# Fitting an antibody Fv to a cold-shock domain protein

Exposed aromatic rings favor a greasy partner, while charged side chains are costly to pull out of water without a polar one. This site mixed the two, with tryptophans and a phenylalanine near basic loop residues and an acidic tail. The target was a cold-shock domain (CSD)-containing protein from a marine sediment metagenome, possibly just one domain of it.

Target sequence: MTELDNDRTGQILWFDPRKGIGFIGRDNGEKDLFVHWSNIDMDGFKTLKPGQIVSFDLGENHRGVQAVQVKIIKDVEDSEDEESKE

Starting Fv: VH: QVQLQQSGPEVVKPGASVKMSCKASGYILAFYLMHWVRQKPGQGLDWIGYILVAPSLTDYDEKFKGKATLTSDTSTSTAYMELSSLRSEDTAVYYCARLSSSSDGNIFPYYWGQGTLVTVSS VL: DIVMTQSPDSLAVSLGERVTMNCKSSQSLLFSNANKNALAWYQQKPGQSPKLLIYWASTRASGVPDRFSGSGSGTDFTLTISSVQAEDVAVYYCQQAVDGDTFGGGTKLEIK

Backbone model:
Amino acid sequence: MTELDNDRTGQILWFDPRKGIGFIGRDNGEKDLFVHWSNIDMDGFKTLKPGQIVSFDLGENHRGVQAVQVKIIKDVEDSEDEESKE
Amino acid sequence: QVQLQQSGPEVVKPGASVKMSCKASGYILAFYLMHWVRQKPGQGLDWIGYILVAPSLTDYDEKFKGKATLTSDTSTSTAYMELSSLRSEDTAVYYCARLSSSSDGNIFPYYWGQGTLVTVSS
Amino acid sequence: DIVMTQSPDSLAVSLGERVTMNCKSSQSLLFSNANKNALAWYQQKPGQSPKLLIYWASTRASGVPDRFSGSGSGTDFTLTISSVQAEDVAVYYCQQAVDGDTFGGGTKLEIK
């Protein structure tokens, strides 16, 4: 288990919630990794925000490598969220 | 508080271009799509397009392709729309609008600017 | 493109009456990511920007009075105001968000 935090983690560069697509940046110098909403592991409406840290597995389809089983492991601060509830 | 402050009214001649602004405060511009909507005098709402600020990804309604250009500047928290080759039928109020931050995934424009009136007059 | 058609174009009612207005789309508005209908209703009072009332066909936006409700699915949607108040004088627009953000032509509500 171990093992591959940097190989299987990255930061959301951008995500378009209308098209359900985005890209994950990786510290290891690899190309940005495509993510489709159907591969995001969360309840409800599946979306991501720039700067979130995610874990993922690598998957392949006819177009190449993409992120699968994407999970948010560190969220981002948004001033609107800070105001919403205390 | 989320606020969208749009630039002031413009009066221009046919054939000119205009670039209007929508300054966002109270949130991080890059987190949300910014929509633009036209409303001609006495008429309904007409969607122009949206911009996702990084990487400046845009989506336009077909009739505004080549007419409207959406851009942004994250350092000033400002979205822009440029309208080119203006004609009298382009006279309208132009709105910017942002999605809600609702956890249920509200993807609909919720925060609206006050509108920018563009008058194209010969 | 998805065409949004609203009816009636206008209506005038007495205070306290129940009002319904309709919105039809040329295609299903089911949004696969949410498994919900991507249909919203907006209120625009004279001289003001639009205000979101209802999203996902039936969810009231924050601060919207209970007298406003939305219903429908697929291609046929209804906005209902259970007891019209003077402050409800406005034009009401529906909007789809499946492919772009097409608005209907609006329904103008007036008080007799």
């Amino acid at each position: 288990m171990t093992e591959l935090d940097n190989d299987r983690t990255g930061q959301i560069l951008w995500f378009d919630p209308r098209k359900g697509i985005g890209f994950i940046g990786r510290d290891n110098g690899e190309k940005d990794l495509f993510v489709h909403w159907s591969n995001i592991d969360m309840d409800g409406f599946k979306t991501l925000k720039p700067g979130q840290i995610v874990s993922f597995d690598l998957g392949e389809n006819h177009r190449g490598v993409q992120a699968v089983q994407v999970k948010i492991i560190k969220d981002v601060e948004d001033s609107e969220d800070e105001e919403s509830k205390e | 508080q989320v606020q969208l402050q749009q630039s002031g009214p413009e009066v221009v001649k046919p054939g000119a271009s205009v670039k209007m602004s929508c300054k966002a405060s109270g949130y991080i511009l890059a987190f949300y799509l910014m929509h633009w909507v036209r409303q001609k005098p006495g008429q309904g709402l007409d969607w122009i397009g949206y911009i996702l600020v990084a990487p400046s990804l845009t989506d336009y309604d077909e009739k505004f392709k080549g007419k409207a250009t959406l851009t942004s500047d994250t350092s000033t928290s400002t979205a822009y729309m440029e309208l080119s080759s203006l004609r009298s039928e382009d006279t309208a109020v132009y709105y910017c609008a942002r999605l809600s931050s609702s956890s249920d995934g509200n993807i609909f424009p919720y925060y609206w600017g006050q509108g920018t009136l563009v008058t194209v007059s010969s | 493109d998805i065409v949004m058609t609203q009816s009636p174009d206008s209506l005038a009612v007495s205070l306290g009456e129940r009002v319904t207005m309709n919105c039809k789309s040329s295609q299903s508005l089911l949004f696969s990511n949410a498994n919900k209908n991507a249909l919203a209703w907006y209120q625009q009072k004279p001289g003001q920007s639009p205000k979101l009332l209802i999203y996902w066909a039936s969810t009231r936006a924050s601060g919207v009075p209970d007298r406003f409700s939305g219903s429908g699915s697929g291609t046929d949607f209804t906005l209902t105001i259970s007891s019209v108040q003077a402050e409800d004088v406005a034009v009401y627009y529906c909007q789809q968000a499946v492919d772009g953000d097409t608005f209907g032509g609006g329904t103008k509500l007036e008080i007799k």

All structures and outcomes here came from computational predictions evaluated at the interface, not from measurements. HC and LC mark the antibody's heavy and light chains, numbered sequentially along each; residues with neither label belong to the target. Each candidate was built on the running best, initially the starting Fv, and compared with it.

## The Pro50 edge and the aromatic patches

The first candidate combined HC Phe31→Arg, HC Leu99→Pro and LC Asn33→Ala. HC Phe31 had rested on Pro50, HC Leu99 had no consistent target contact, and LC Asn33 lay against Trp37 and Phe45. Predicted affinity decreased sharply, and no reliable binding arrangement emerged. Proline may have distorted CDR-H3 by restricting its backbone, although the three effects could not be separated.

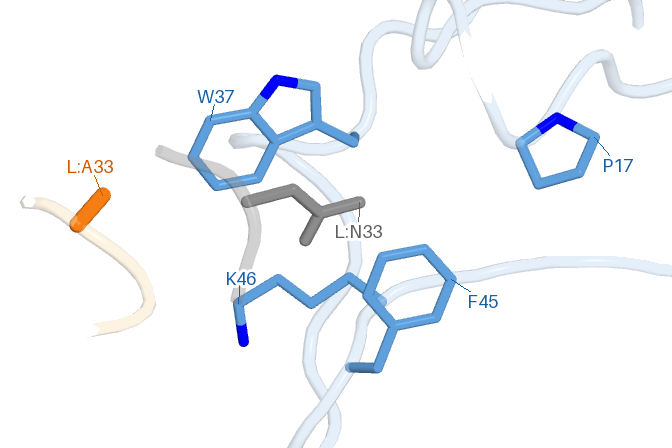
LC Asn33→Ala, overlaid on the earlier pose near Trp37 and Phe45, with the old side chain gray, the new one orange and target residues blue. Throughout, dashed lines are the polar contacts of just the one model drawn; the text follows the consensus of the predictions, so the two can differ.

Next came HC Phe31→Gln, HC Ala54→Gln and LC Asp101→Ala, at positions that respectively covered Pro50, grazed Trp14 and formed a salt bridge with Arg18. The modelled interaction got weaker. The glutamines only brushed Ser79 and Trp14, and the alanine hardly reached Arg18. HC Ile107 gained contact with Pro17, but that probably did not repay the lost ring packing and Arg18 pairing.

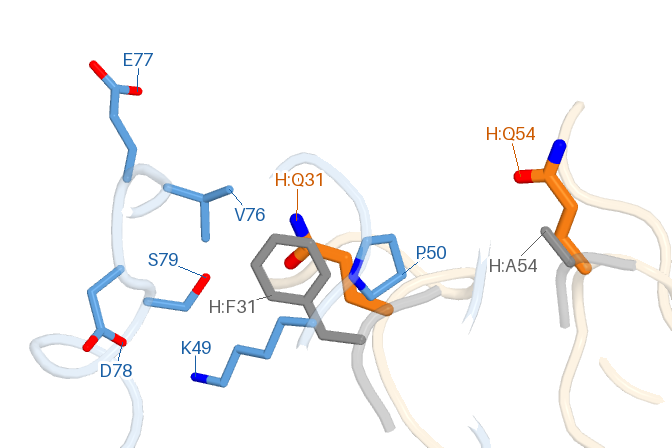
HC Phe31→Gln and HC Ala54→Gln, shown with Pro50 and Ser79.

HC Pro55→Phe and LC Ala34→Met enlarged two small residues, which had sat against Trp14 and Phe45 respectively. The result was a much weaker modelled interaction, with no dependable pose. Both replacements were hydrophobic, but matching an aromatic patch also takes the right shape, and either might have crowded it.

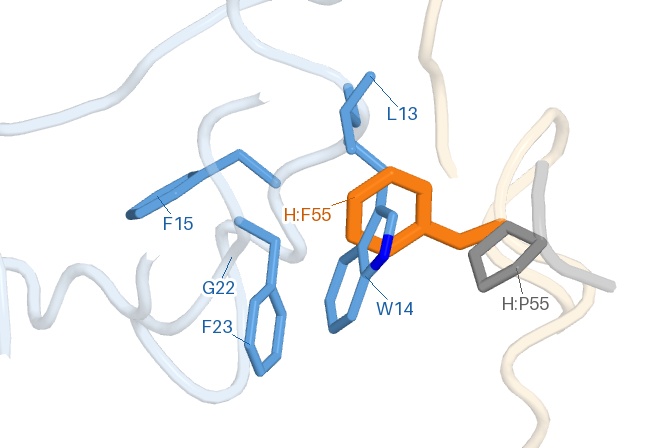
HC Pro55→Phe, superimposed on the earlier pose near Leu13 and Trp14.

Another candidate paired HC Leu99→Phe, at a position without steady target contact, with LC Asn33→Asp, beside Trp37 and Phe45. Predicted affinity fell steeply, and the Fv could not be placed with confidence. A carboxylate against aromatic rings would give up water for little return, though added bulk in CDR-H3 was also a possible cause.

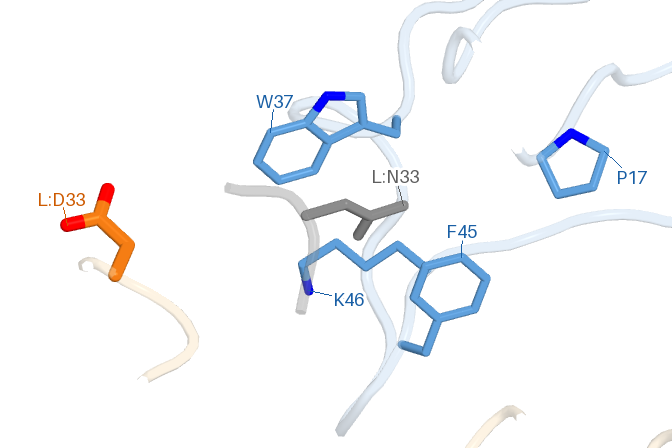
LC Asn33→Asp, overlaid on the earlier pose beside Trp37 and Phe45.

## CDR-H1, CDR-H2 and the Trp14 strand

HC Tyr27→Asp replaced a ring that just reached Ser79, while HC Pro55→Leu changed a Trp14 contact. The modelled interaction became far weaker, leaving no trustworthy complex to inspect. Extra negative charge near the acidic tail could have been unfavorable, as could losing proline's constraint on CDR-H2.

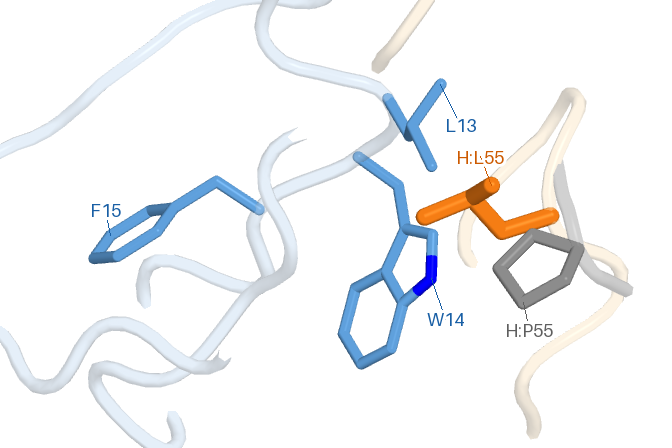
HC Pro55→Leu, placed on the earlier pose near Trp14 and Phe15.

The following candidate carried HC Gly26→Asn, HC Leu52→His and HC Pro55→Met. The glycine backbone had hydrogen-bonded to Ser79, the leucine had touched Trp14 and Asp16, and the proline had met Trp14. A large decrease in predicted affinity followed, with the pose unresolved. Changing two Trp14 neighbors together, one to a more polar residue, may have spoiled their fit.

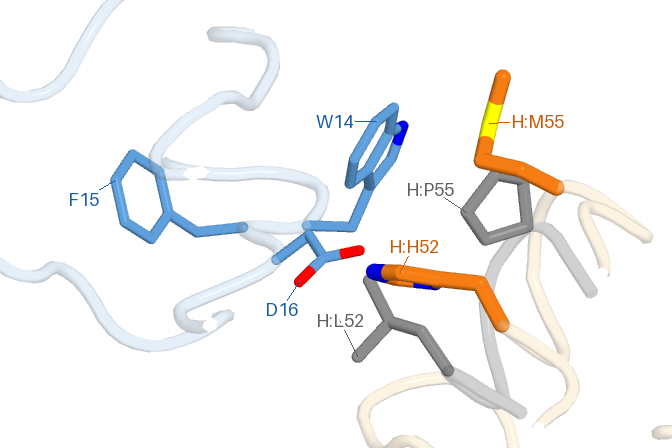
HC Leu52→His and HC Pro55→Met, shown with Trp14 and Asp16.

## Arg18 and the surrounding contacts

HC Gly26→Ser and LC Gly100→Tyr replaced glycines whose backbones hydrogen-bonded to Ser79 and Arg18, respectively. Predicted affinity was essentially unchanged, so neither was kept. The serine now lay against Glu80 and hydrogen-bonded to it, while the tyrosine retained the backbone bond to Arg18. One tail contact had apparently been traded for another, and the new ring found no additional partner.

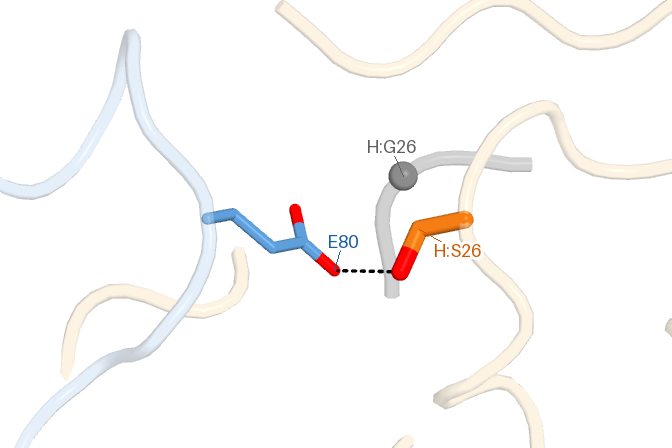
HC Gly26→Ser near Glu80, with the previous binder laid onto the new pose.

HC Leu33→Phe and LC Phe31→Trp added bulk where the leucine had met Pro17 and Arg18 and the phenylalanine had met Phe45. This made the modelled interaction much weaker, and no convincing pose remained. One or both positions may have lacked room for a larger side chain.

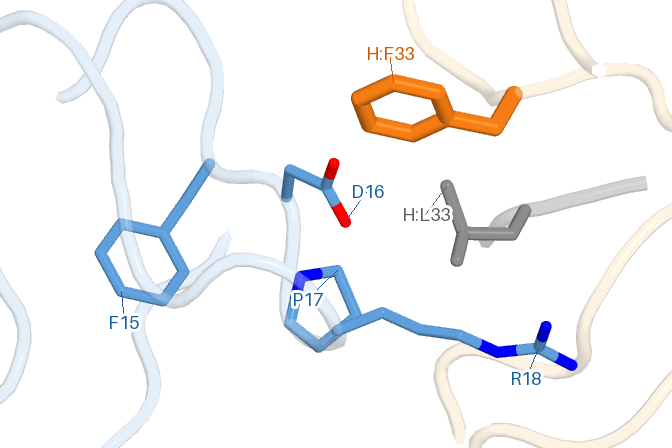
HC Leu33→Phe, shown with Pro17 and Arg18.

HC Pro55→Lys, HC Ile107→Val and LC Phe31→Pro came together. The original residues had contacted Trp14, both Arg18 and Phe45, and Phe45, respectively. Predicted affinity dropped heavily, and the binding geometry was uncertain. Shortening the isoleucine and removing the phenyl ring plausibly uncovered Phe45, though the lysine or an altered CDR-L1 backbone could also have contributed.

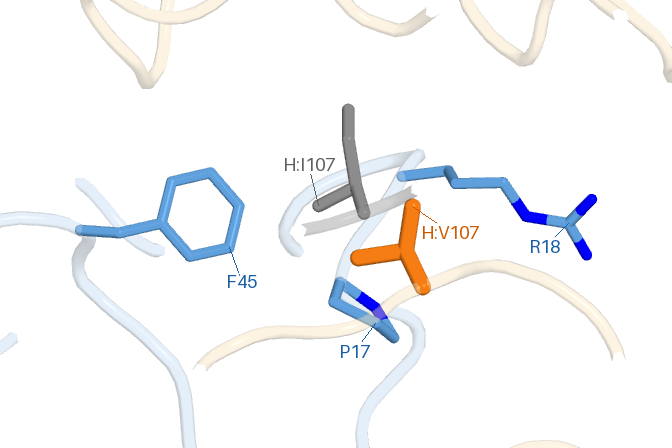
HC Ile107→Val, shown with Pro17, Arg18 and Phe45.

HC Arg98→Trp and LC Asp101→Thr neutralized residues that had formed salt bridges with Glu80 and Arg18, respectively. The modelled interaction stayed about as strong, and the running best stood. The tryptophan found no stable partner, but the threonine hydrogen-bonded to Arg18. In a shifted pose, HC Tyr32 reached Pro17 and Pro50, and HC Ile107 reached Pro17. This packing may have offset the lost charge pairs, with threonine supplying a polar partner that alanine could not.

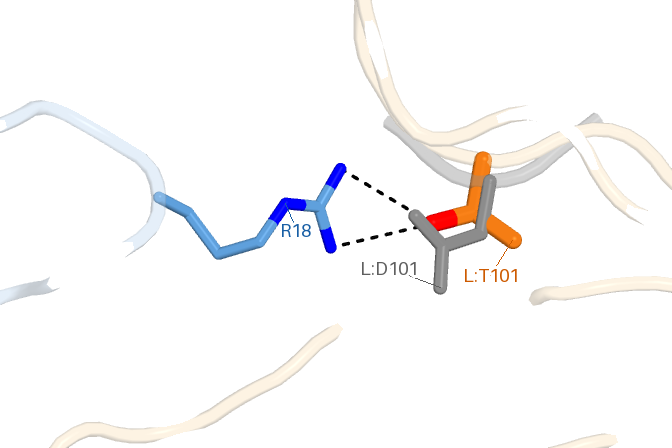
LC Asp101→Thr, shown with Arg18.

HC Tyr50→Glu, HC Leu52→Glu and HC Leu57→Asn made CDR-H2 more polar. The tyrosine had hydrogen-bonded to Asp16 and leaned on it and Arg18; both leucines had touched Trp14, with HC Leu52 also meeting Asp16. Predicted affinity decreased greatly, without a credible pose. The likely trouble was placing acids beside Asp16 while stripping hydrophobic cover from Trp14.

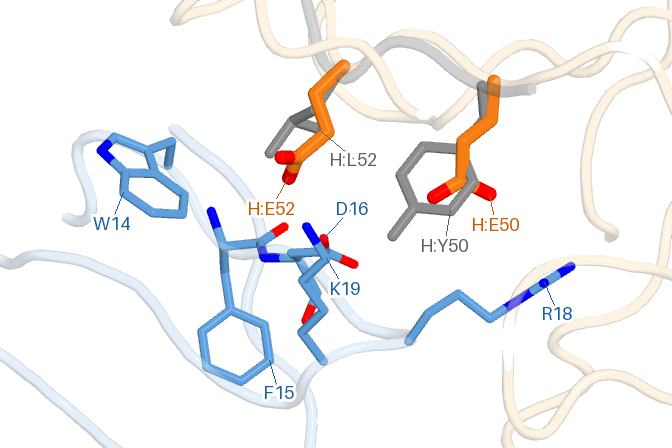
HC Leu52→Glu and HC Tyr50→Glu, shown with Trp14, Asp16 and Arg18.

## The Trp37 and Phe45 patch and the Trp14 edge

HC Leu33→Asp, LC Asn33→Ala and LC Ala61→Leu formed the next candidate. HC Leu33 had touched Pro17 and Arg18, LC Asn33 had touched Trp37 and Phe45, and LC Ala61 had no lasting contact. The modelled interaction got stronger, and all three mutations entered the running best.

LC Ala33 kept both aromatic contacts and added a backbone-to-backbone hydrogen bond with Lys46, while the new aspartate and leucine had no steady partners. The pose shifted: HC Ala54 settled on Trp14, HC Leu99 on Arg18 and HC Asn106 on Phe45, while HC Tyr50 left Arg18. The smaller alanine may have let the backbones approach. However, it had also appeared in the much weaker first candidate, so any benefit depended on context.

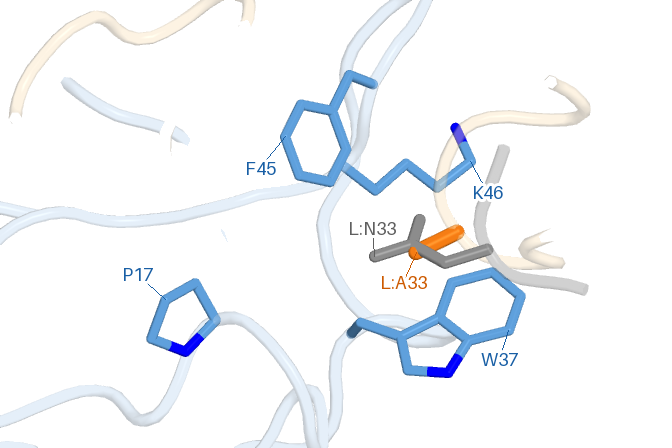
LC Asn33→Ala, shown with Trp37, Phe45 and Lys46.

On this background, HC Pro55→Tyr changed a Trp14 contact, and LC Gly100→Tyr changed a residue bonded through its backbone to Arg18. Predicted affinity decreased. The backbone bond survived and HC Tyr55 touched both Leu13 and Trp14, but packing was lost between HC Leu52 and Asp16, HC Ala54 and Trp14, and HC Leu99 and Arg18. HC Asp33 also came close to the like-charged Asp16. Since LC Tyr100 had appeared in a neutral candidate, the bulky HC Tyr55 was the likelier cause, perhaps by displacing its neighbors.

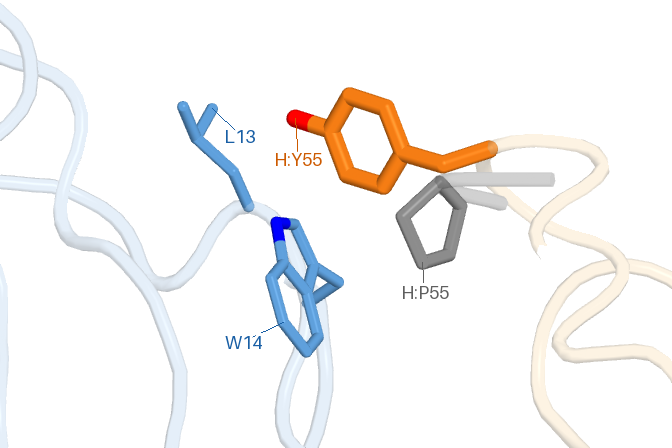
HC Pro55→Tyr near Leu13 and Trp14, with the previous binder overlaid on the new pose.

## CDR-H3 and the acidic tail

HC Asn106→Ser shortened a residue that lay against Pro17 and Phe45 and hydrogen-bonded to Thr47, while LC Ser32→Ala removed a hydroxyl beside Trp37. Predicted affinity increased, making this pair part of the running best. HC Ser106 only skimmed the former partners, LC Ala32 stayed on Trp37, and LC Ala97 lost contact with Arg18. HC Ser102 gained a backbone hydrogen bond to Glu82. A less polar surface against Trp37 or a better-seated CDR-H3 could have helped, but neither mutation was tested alone.

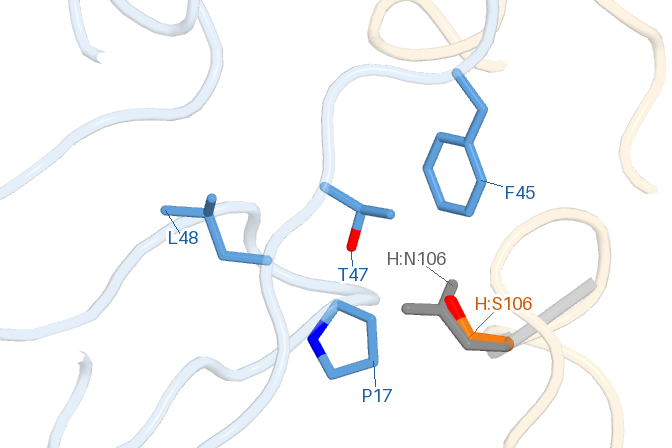
HC Asn106→Ser, shown with Pro17, Phe45 and Thr47.

HC Ser103→Ile and HC Asp104→Ala altered residues with only glancing contacts: the serine with Phe45, Thr47 and Lys49, the aspartate with Phe45. There was little change in predicted affinity, and neither was retained. The isoleucine lay against Glu82 and the alanine had no regular partner. HC Ser101 and HC Ser102 lost their backbone bonds to Glu82, possibly cancelling the packing gain.

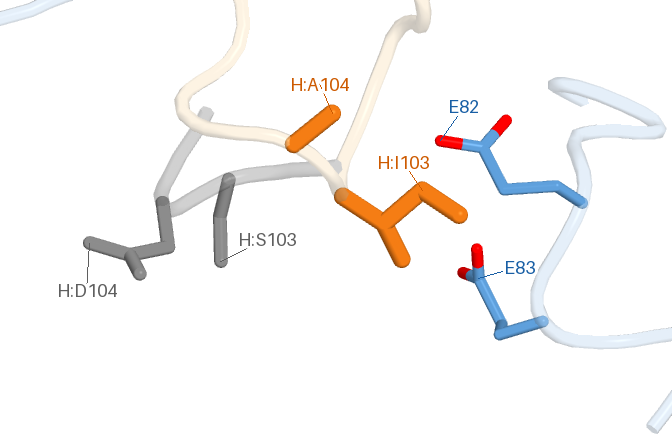
HC Ser103→Ile and HC Asp104→Ala near Glu82 and Glu83, with the previous binder superimposed on the new pose.

HC Phe31→Arg, HC Pro55→Ala and HC Ser103→Ala changed the Pro50 contact, a Trp14 contact and that same peripheral serine. The modelled interaction held roughly level, leaving the running best in place. The arginine hydrogen-bonded to the backbones of Pro50 and Glu77 and touched Val76. HC Ala55 stayed on Trp14, and HC Ala103 grazed Phe45.

Elsewhere, HC Tyr32 bonded to Asp78 and HC Ala54 met Pro50, but HC Ser100, Ser101 and Ser102 lost their bonds to Glu82, and HC Asp33 approached Asp16. Gains and losses seemed to balance.

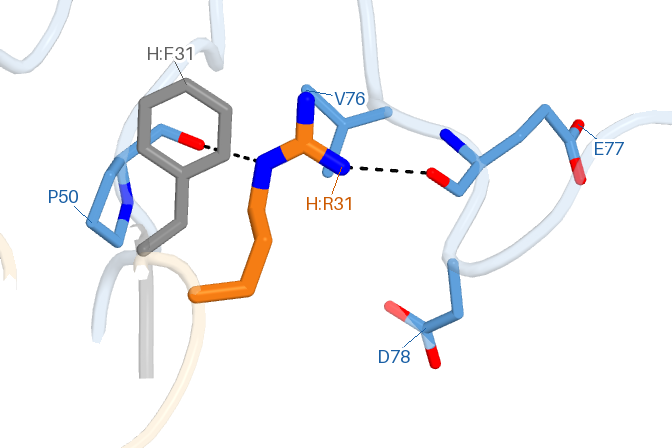
HC Phe31→Arg near Pro50, Val76 and Glu77, with the previous binder laid onto the new pose.

## The whole interface

The overall best carried HC Leu33→Asp, HC Asn106→Ser, LC Ser32→Ala, LC Asn33→Ala and LC Ala61→Leu. Its predicted affinity was far higher than the starting Fv's, and its interface was modelled with confidence.

Final Fv: VH: QVQLQQSGPEVVKPGASVKMSCKASGYILAFYDMHWVRQKPGQGLDWIGYILVAPSLTDYDEKFKGKATLTSDTSTSTAYMELSSLRSEDTAVYYCARLSSSSDGSIFPYYWGQGTLVTVSS VL: DIVMTQSPDSLAVSLGERVTMNCKSSQSLLFAAANKNALAWYQQKPGQSPKLLIYWASTRLSGVPDRFSGSGSGTDFTLTISSVQAEDVAVYYCQQAVDGDTFGGGTKLEIK

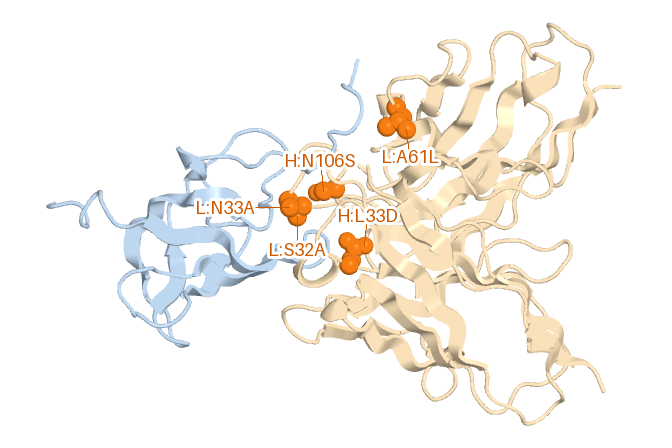
The final complex, with the target pale blue, the binder pale orange and side chains that differ from the start as orange spheres.

The predictions favored compact nonpolar residues against the aromatic patches. Alanines at LC 32 to 34 covered Trp37 and Phe45, with LC Phe31, LC Trp56 and HC Ile107 also meeting Phe45. Trp14 suited HC Leu52, Ala54 and Pro55, while Pro50 took the rings of HC Phe31 and Tyr32.

Charged residues were best served by hydrogen-bonding partners: HC Tyr50 for Asp16, and HC Ser100 to Ser102 and Tyr111 for Glu82. Arg18 paired with LC Asp101, where threonine also appeared workable, and with the backbones of LC Gly100 and HC Ile107.

With the caveat that mutations always came in groups, the predictions argued against large residues at HC 55, extra bulk at HC 33 or LC 31 and 34, and acids at HC 50 and 52 or LC 33. They favored small, close-fitting side chains on the aromatic patches and polar partners left in reach of Asp16, Arg18 and the tail.